# Fitting a minibinder to a Domibacillus competence protein

A histidine projects from a helix of the target, a competence protein from Domibacillus, amid nonpolar side chains flanked by charged ones. A 91-residue minibinder lays its sheet across this surface. All structures and outcomes here are computed, and none comes from a binding measurement.

Target sequence: MNKQPGNAINEYVINENTLFLEPVRYGEYTKVYEKNSEPVMIKKTPLKIIRHSCIRHLSTYDGRREASAKVLGINRKVPINVDHLKGTYLFPTISHLKPDCVWITLSHLKYLEKVDKKQTKITFMDGQWIVIPVSPLAVHNQIMMTKELYERGNAETPSIRTEKVARAQYVVGVKENVISFFYPQNRE

Starting binder: MVIELKGEITVKELIEEVEKMPGIPPMMRGFIRKFLKEVSEKIPPDDIVEVRLMVFKIGGHDIVSFVVRNEGYILRLAAFDDEYAISIKKL

Predicted structure:
């Protein structure tokens, strides 16, 4: 990639292949990981990349964050829809205001693994992975919040007054896509 | 293995249905009972709530996500192995 000084030609727009945004050098740069590709180094914070990407989809980050926060009933670590048409939803691993906040795309997740009480390994569908200094409980919570946001944003209606029977079927040690694990009929 | 309860149900019925669900690890039942006590303190037994309970095991870990909401509250339980967190948001 050829770089030109002083211009927006080095901007990155989050897309359907974006797996996660890893801040480096205290957020001065973002290492952007894409499906089956080498990471790209962007001279912007992860949040600046997200703000830019929201504008490219004709909305502001702040407006989208506010809506998500209200829908989910939370005020910290708020997941966000960046591209509704492509179903691109990301969640922050910690407060979005922190320079070491990693942002992760929900749709590419395969599974998570406990490293210890304070660290989680996250593996993506293409085999790429990251270890973050966030507890497995906290990561699980972020995944479920983001999944809830996705479901509500796609106008999926909860079943009207139904009882759900426990379904015992996923082989012991199943490590498939977290999203497909909850919704086996997700489009592929 | 995944166990799921999703839909609209009264708080009283929710408690009864969750107690009947098989396959929930004993530690998770403890977290769920504590959570349902919080739900009962905030929402009357005959009021209808929107619920999503998921209990599953992935990578050798026991995991729970339980959301209960109505017009006045969003209550959540998240659990991973021996750790849990409960949050209550008054709307």
């Amino acid at each position: 990639m050829n770089k030109q000084p002083g211009n927006a030609i080095n901007e990155y727009v989050i897309n359907e292949n974006t797996l996660f945004l890893e801040p480096v050098r205290y957020g001065e740069y973002t290492k952007v990981y894409e499906k089956n590709s080498e990471p790209v180094m962007i001279k912007k914070t992860p949040l600046k990349i997200i703000r830019h990407s929201c504008i490219r989809h004709l909305s502001t980050y702040d407006g989208r964050r506010e809506a998500s926060a209200k829908v989910l009933g939370i005020n910290r670590k708020v997941p966000i829809n960046v591209d509704h048409l492509k179903g691109t939803y990301l969640f922050p691993t910690i407060s979005h205001l922190k320079p070491d906040c990693v942002w992760i795309t929900l749709s590419h997740l395969k599974y998570l693994e406990k490293v210890d009480k304070k660290q989680t390994k996250i593996t993506f569908m293409d085999g790429q992975w990251i270890v973050i200094p966030v507890s497995p409980l906290a990561v699980h919570n972020q995944i479920m919040m983001t999944k809830e946001l996705y479901e509500r944003g796609n106008a999926e209606t909860p079943s009207i007054r139904t009882e759900k029977v426990a379904r015992a079927q996923y082989v012991v040690g199943v490590k498939e896509n977290v999203i497909s694990f909850f919704y086996p009929q997700n489009r592929e | 293995m995944v166990i799921e309860l999703k839909g609209e149900i009264t708080v009283k019925e929710l408690i009864e249905e969750v107690e009947k669900m098989p396959g929930i690890p004993p530690m998770m039942r403890g977290f769920i009972r504590k959570f349902l006590k919080e739900v009962s303190e905030k929402i009357p037994p005959d009021d209808i709530v929107e619920v999503r309970l998921m209990v599953f095991k992935i990578g050798g870990h026991d995991i729970v996500s339980f959301v209960v909401r109505n017009e006045g509250y969003i209550l959540r339980l998240a659990a991973f192995d021996d750790e849990y967190a409960i949050s209550i948001k008054k709307l």

Binder I63 rests against that histidine, target H140, while binder F80 meets target K114, P136 and L137. Salt bridges join binder E50 to target R152, binder R52 to target E151, binder R69 and R76 to target E148, and binder D82 and E83 to target K117.

Each round modifies the working design, the best so far, and only improvements carry forward.

## Round 1: V2->T

The V2->T variant, modelled with the target, seems to bind about as well as the starting design. Valine in strand 1 has no steady partner, whereas threonine hydrogen-bonds to the backbone of target G173 and K175 in a shifted pose, without evident benefit.

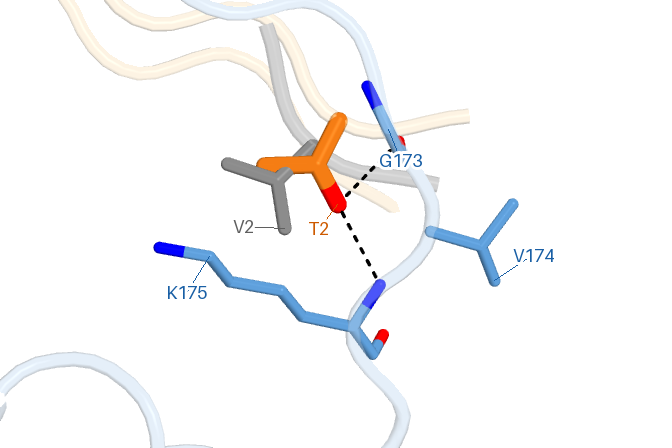
V2->T, with the old side chain gray, the new one orange and target G173, V174 and K175 blue. Dashes in these pictures mark polar contacts in a single prediction; some don't hold up in repeat predictions, and the text doesn't count them.

## Round 2: K6->Y/F80->V

K6->Y/F80->V is expected to weaken the complex greatly. Binder Y6 gains hydrogen bonds to target Q169 as strand 1 pairs with the target backbone. In strand 4, valine keeps target L137 and gains H140, but loses K114 and P136. Removing the broad ring may be the cost, though neither replacement is tested alone.

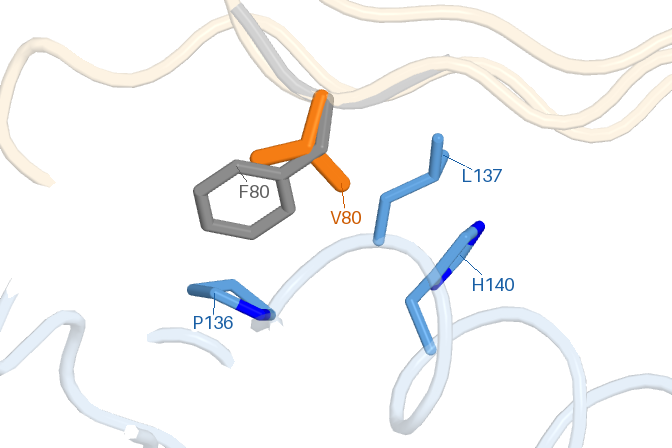
F80->V beside target P136, L137 and H140.

## Round 3: V2->I

The binder with V2->I roughly matches the working design in predicted binding. The pose shifts, but neither valine nor the larger isoleucine engages the target steadily.

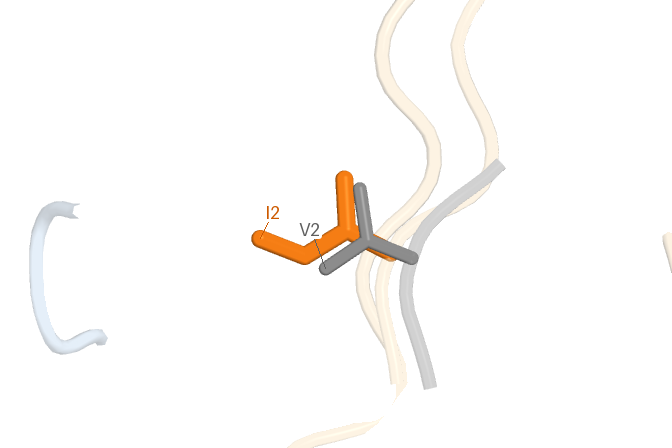
V2->I, with no target residue near enough to draw.

## Round 4: E83->Y

With E83->Y, the binder's hold is predicted to loosen sharply. Glutamate in strand 5 forms a salt bridge with target K117, while neutral tyrosine only grazes K117 and L137. The lost charge pair is the likely cause.

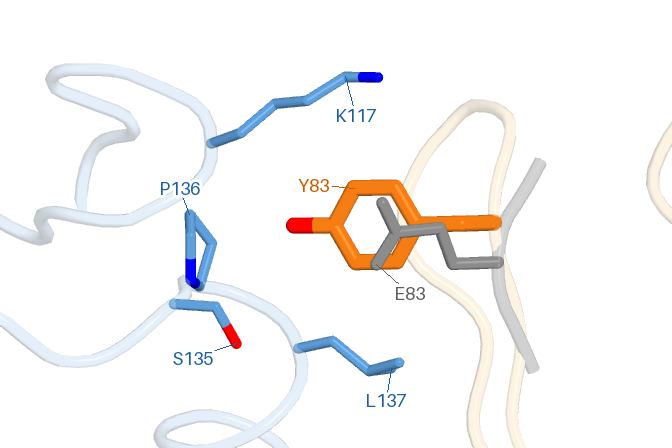
E83->Y beside target K117 and L137.

## Round 5: A78->K

Incorporating A78->K greatly reduces predicted affinity. Alanine in strand 4 sits against target N141, and lysine also reaches L137. Enclosing a charge without an acidic partner probably costs more than strand 1 recovers through new backbone hydrogen bonds in the shifted pose.

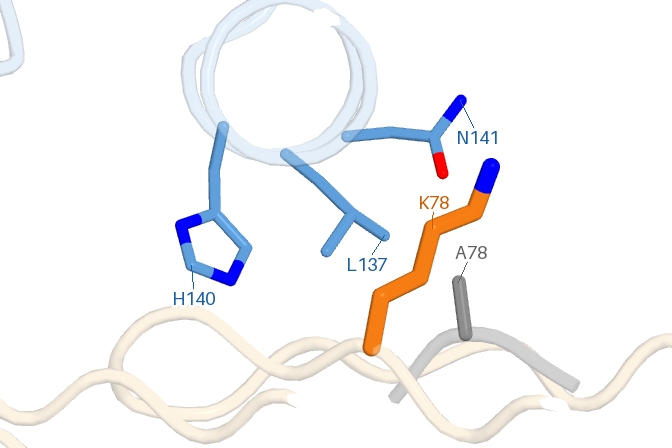
A78->K beside target L137, H140 and N141.

## Round 6: E4->Y

E4->Y is a probable wash for computed binding. This previously unengaged strand 1 position gains a hydrogen bond to target V171, but the bond joins backbones and makes no use of the ring.

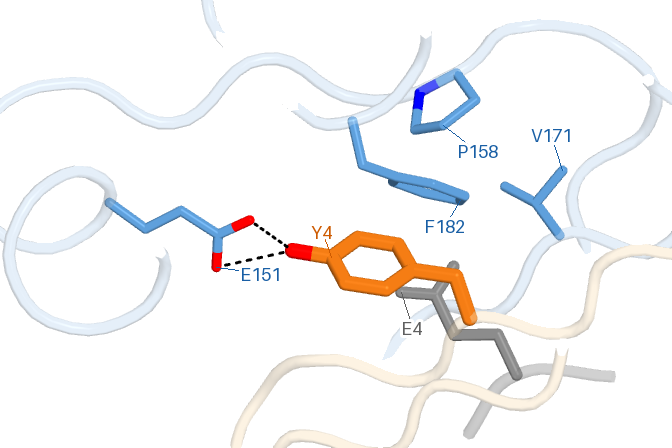
E4->Y beside target E151, P158, V171 and F182.

## Round 7: R76->K

The R76->K variant is modelled as a weaker binder. Lysine in strand 4 preserves the salt bridge to target E148 and the hydrogen bond to the target L72 backbone, but leans on M144 instead of M145. Arginine's broad, flat tip may span these partners better.

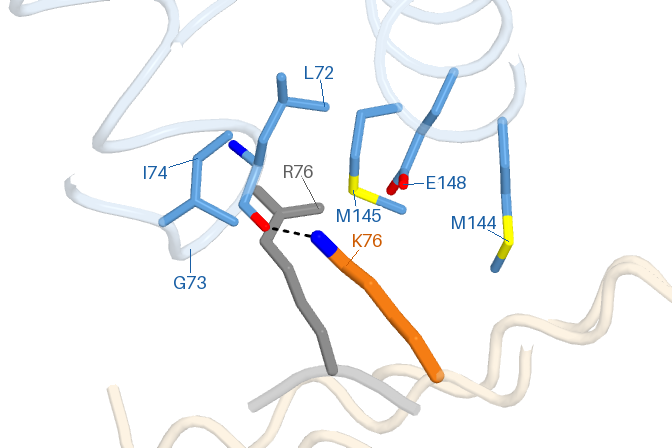
R76->K beside target L72, M144, M145 and E148.

## Round 8: H61->E

H61->E is expected to leave the complex about as stable. Histidine in strand 3 lies against target K114, which glutamate scarcely reaches. Binder D81 picks up a salt bridge to that lysine, perhaps compensating.

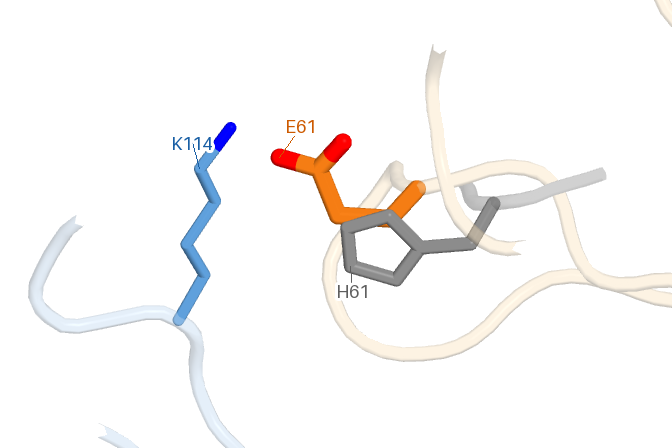
H61->E beside target K114.

## Round 9: E83->F

The binder with E83->F is predicted to underperform the working design. Phenylalanine rests on target K117 without the salt bridge, and binder H61 leaves target K114. The penalty is smaller than with tyrosine, but both results suggest that the negative charge matters.

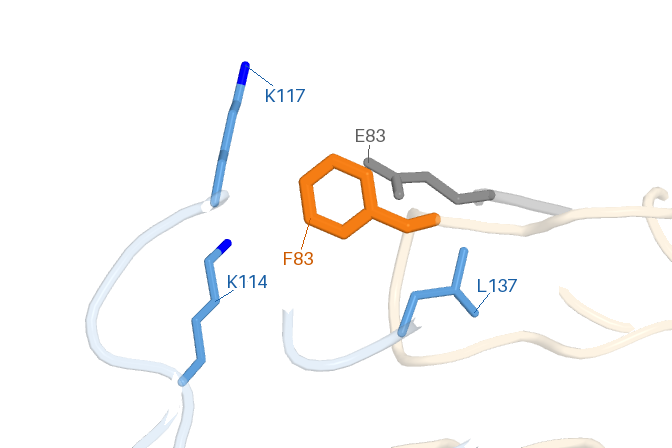
E83->F beside target K114, K117 and L137.

## Round 10: E8->D/G59->M

With E8->D/G59->M, the predicted hold tightens, and both replacements enter the working design. Neither original residue has a steady partner. Methionine in the binder loop now covers target Y111 and E113, while aspartate in strand 1 merely brushes target R167 and A168. As the pose shifts, binder I58 reaches target Y111 and binder H61 hydrogen-bonds to the target K114 backbone. The added packing plausibly helps, but the two replacements' effects cannot be separated.

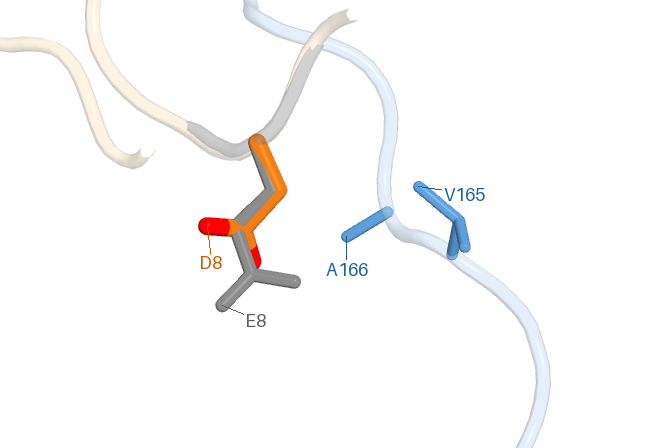
E8->D beside target V165 and A166.

## Round 11: M54->R

Incorporating M54->R leaves predicted affinity essentially unaltered. Methionine in strand 2 touches target K147 and F181. Arginine meets target M144 and forms a salt bridge with E151, but repulsion from nearby K147 may cancel the gain.

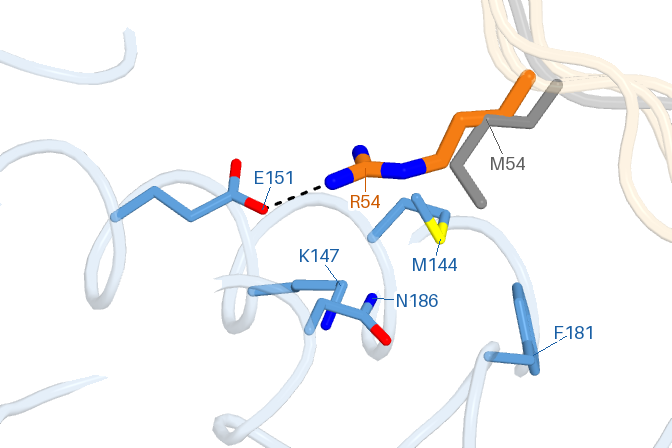
M54->R beside target M144, K147, E151 and F181.

## Round 12: I63->Y

I63->Y is a probable improvement in computed binding and joins the working design. Both side chains contact target H140 from strand 3, but tyrosine's flat face may suit the histidine ring better. Binder F56 also settles against target H140 and F181, although binder I58, M59 and H61 give up some recently gained contacts.

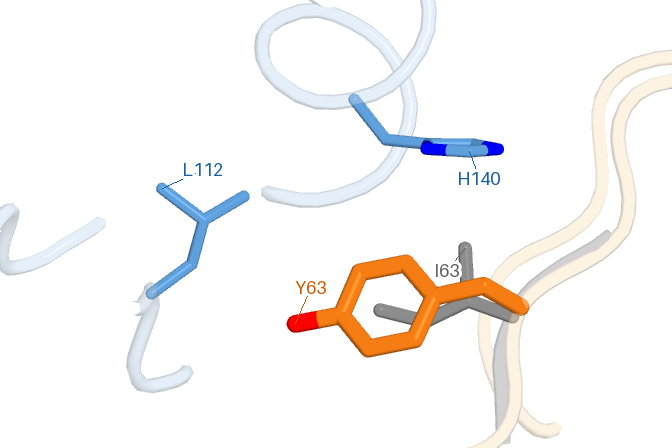
I63->Y beside target L112 and H140.

## Round 13: E50->R/R76->Q

The E50->R/R76->Q variant is modelled as a far weaker binder. Position 50 in strand 2 loses its salt bridge to target R152 and only skims P158. Binder Q76 still touches target M145, but the bonds to E148 and the L72 backbone disappear. Broken charge pairing probably explains the drop, with each replacement's share unknown.

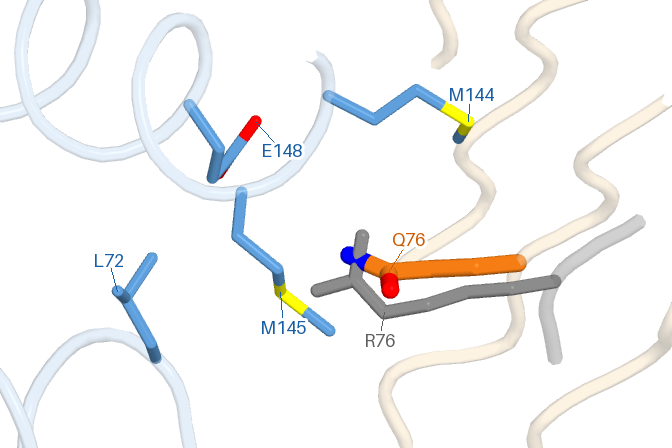
R76->Q beside target L72, M144, M145 and E148.

## Round 14: V2->M/E4->N

V2->M/E4->N is expected to make little difference to the complex. In the working design these positions already pair with the backbone of target G173 and V171, and both bonds survive. Methionine exchanges valine's contact with target F181 for V174 and E176, apparently an even trade.

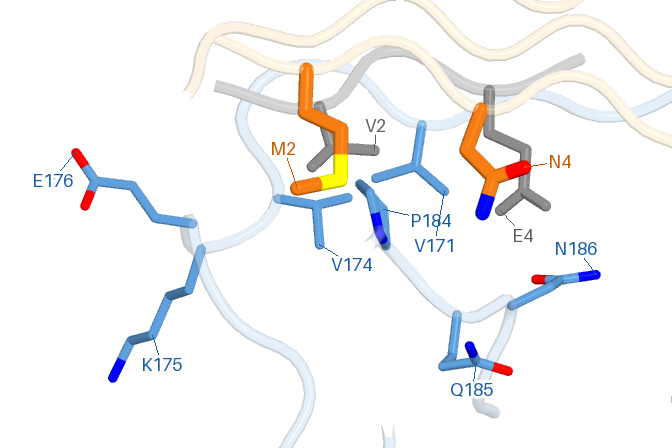
V2->M/E4->N beside target V171, V174 and E176.

## Round 15: E4->F

The binder with E4->F is predicted to bind much like the working design. Its backbone hydrogen bond to target V171 persists, again suggesting that this side chain matters little.

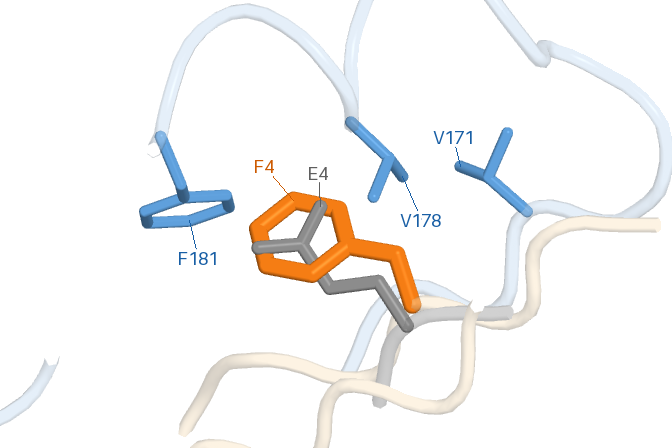
E4->F beside target V171, V178 and F181.

## Round 16: V67->I/A78->Y

With V67->I/A78->Y, the modelled hold stays about the same. Isoleucine in strand 3 firms up valine's glancing contact with target E148. Tyrosine extends beyond target N141 to H140, M144 and M145, while contacts with target Y170 and F181 are lost elsewhere. Bulk is tolerated in this pairing, so lysine's earlier penalty more likely reflects charge than size.

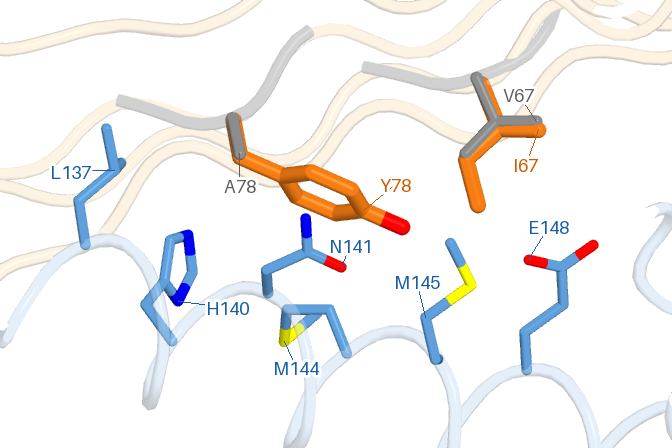
V67->I/A78->Y beside target H140, N141, M144, M145 and E148.

## Round 17: I58->Q

Incorporating I58->Q boosts predicted affinity, and the replacement is kept. Isoleucine in strand 2 lies against target N177, V178 and F181. Glutamine instead rests on target Y111 and hydrogen-bonds to the K110 backbone. Its amide may anchor this edge of the binder as a hydrocarbon side chain cannot.

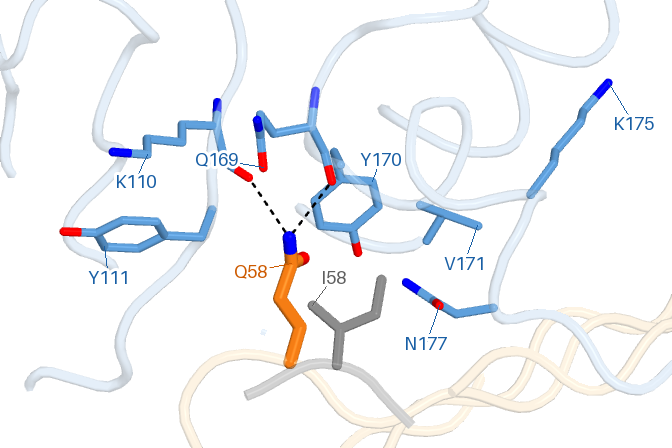
I58->Q beside target K110, Y111 and N177.

## The resulting design

The best design carries E8->D/I58->Q/G59->M/I63->Y. It is predicted to bind far better than the start, and its interface is modelled with confidence.

Final binder: MVIELKGDITVKELIEEVEKMPGIPPMMRGFIRKFLKEVSEKIPPDDIVEVRLMVFKQMGHDYVSFVVRNEGYILRLAAFDDEYAISIKKL

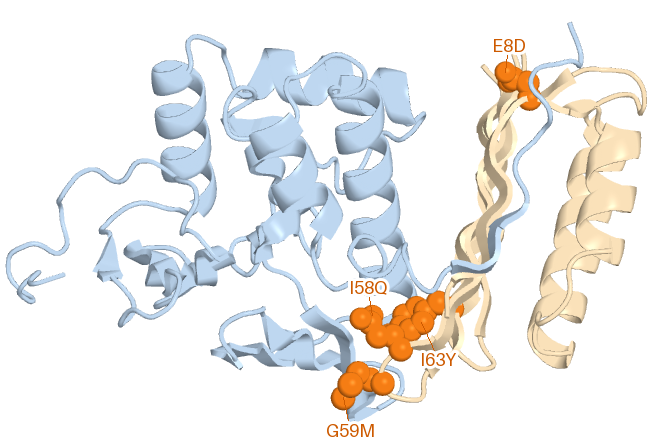
The final complex, with the target pale blue, the binder pale orange and the replaced side chains as orange spheres.

## What this target wants from a binder

The predictions favor aromatic packing at the centre, with binder F56 and Y63 against target H140, and binder F80 across target K114, P136 and L137. Along the target strand from K110 to E113, they favor a hydrogen-bonding glutamine at binder position 58. A flexible, nonpolar methionine fits at 59, though it is only tested together with binder D8.

The models also favor complementary charges on the flanks: acids at binder positions 83 and 50 for target K117 and R152, and arginine rather than lysine at binder position 76 for target E148. Binder R52 and R69 retain their salt bridges but are never varied.

The changes to avoid, by these predictions, are breaking charge pairs, placing lysine at binder position 78 and possibly shrinking binder F80. The side chains tried at binder positions 2 and 4 offer no predicted gain, probably because that strand engages the target mainly through its backbone.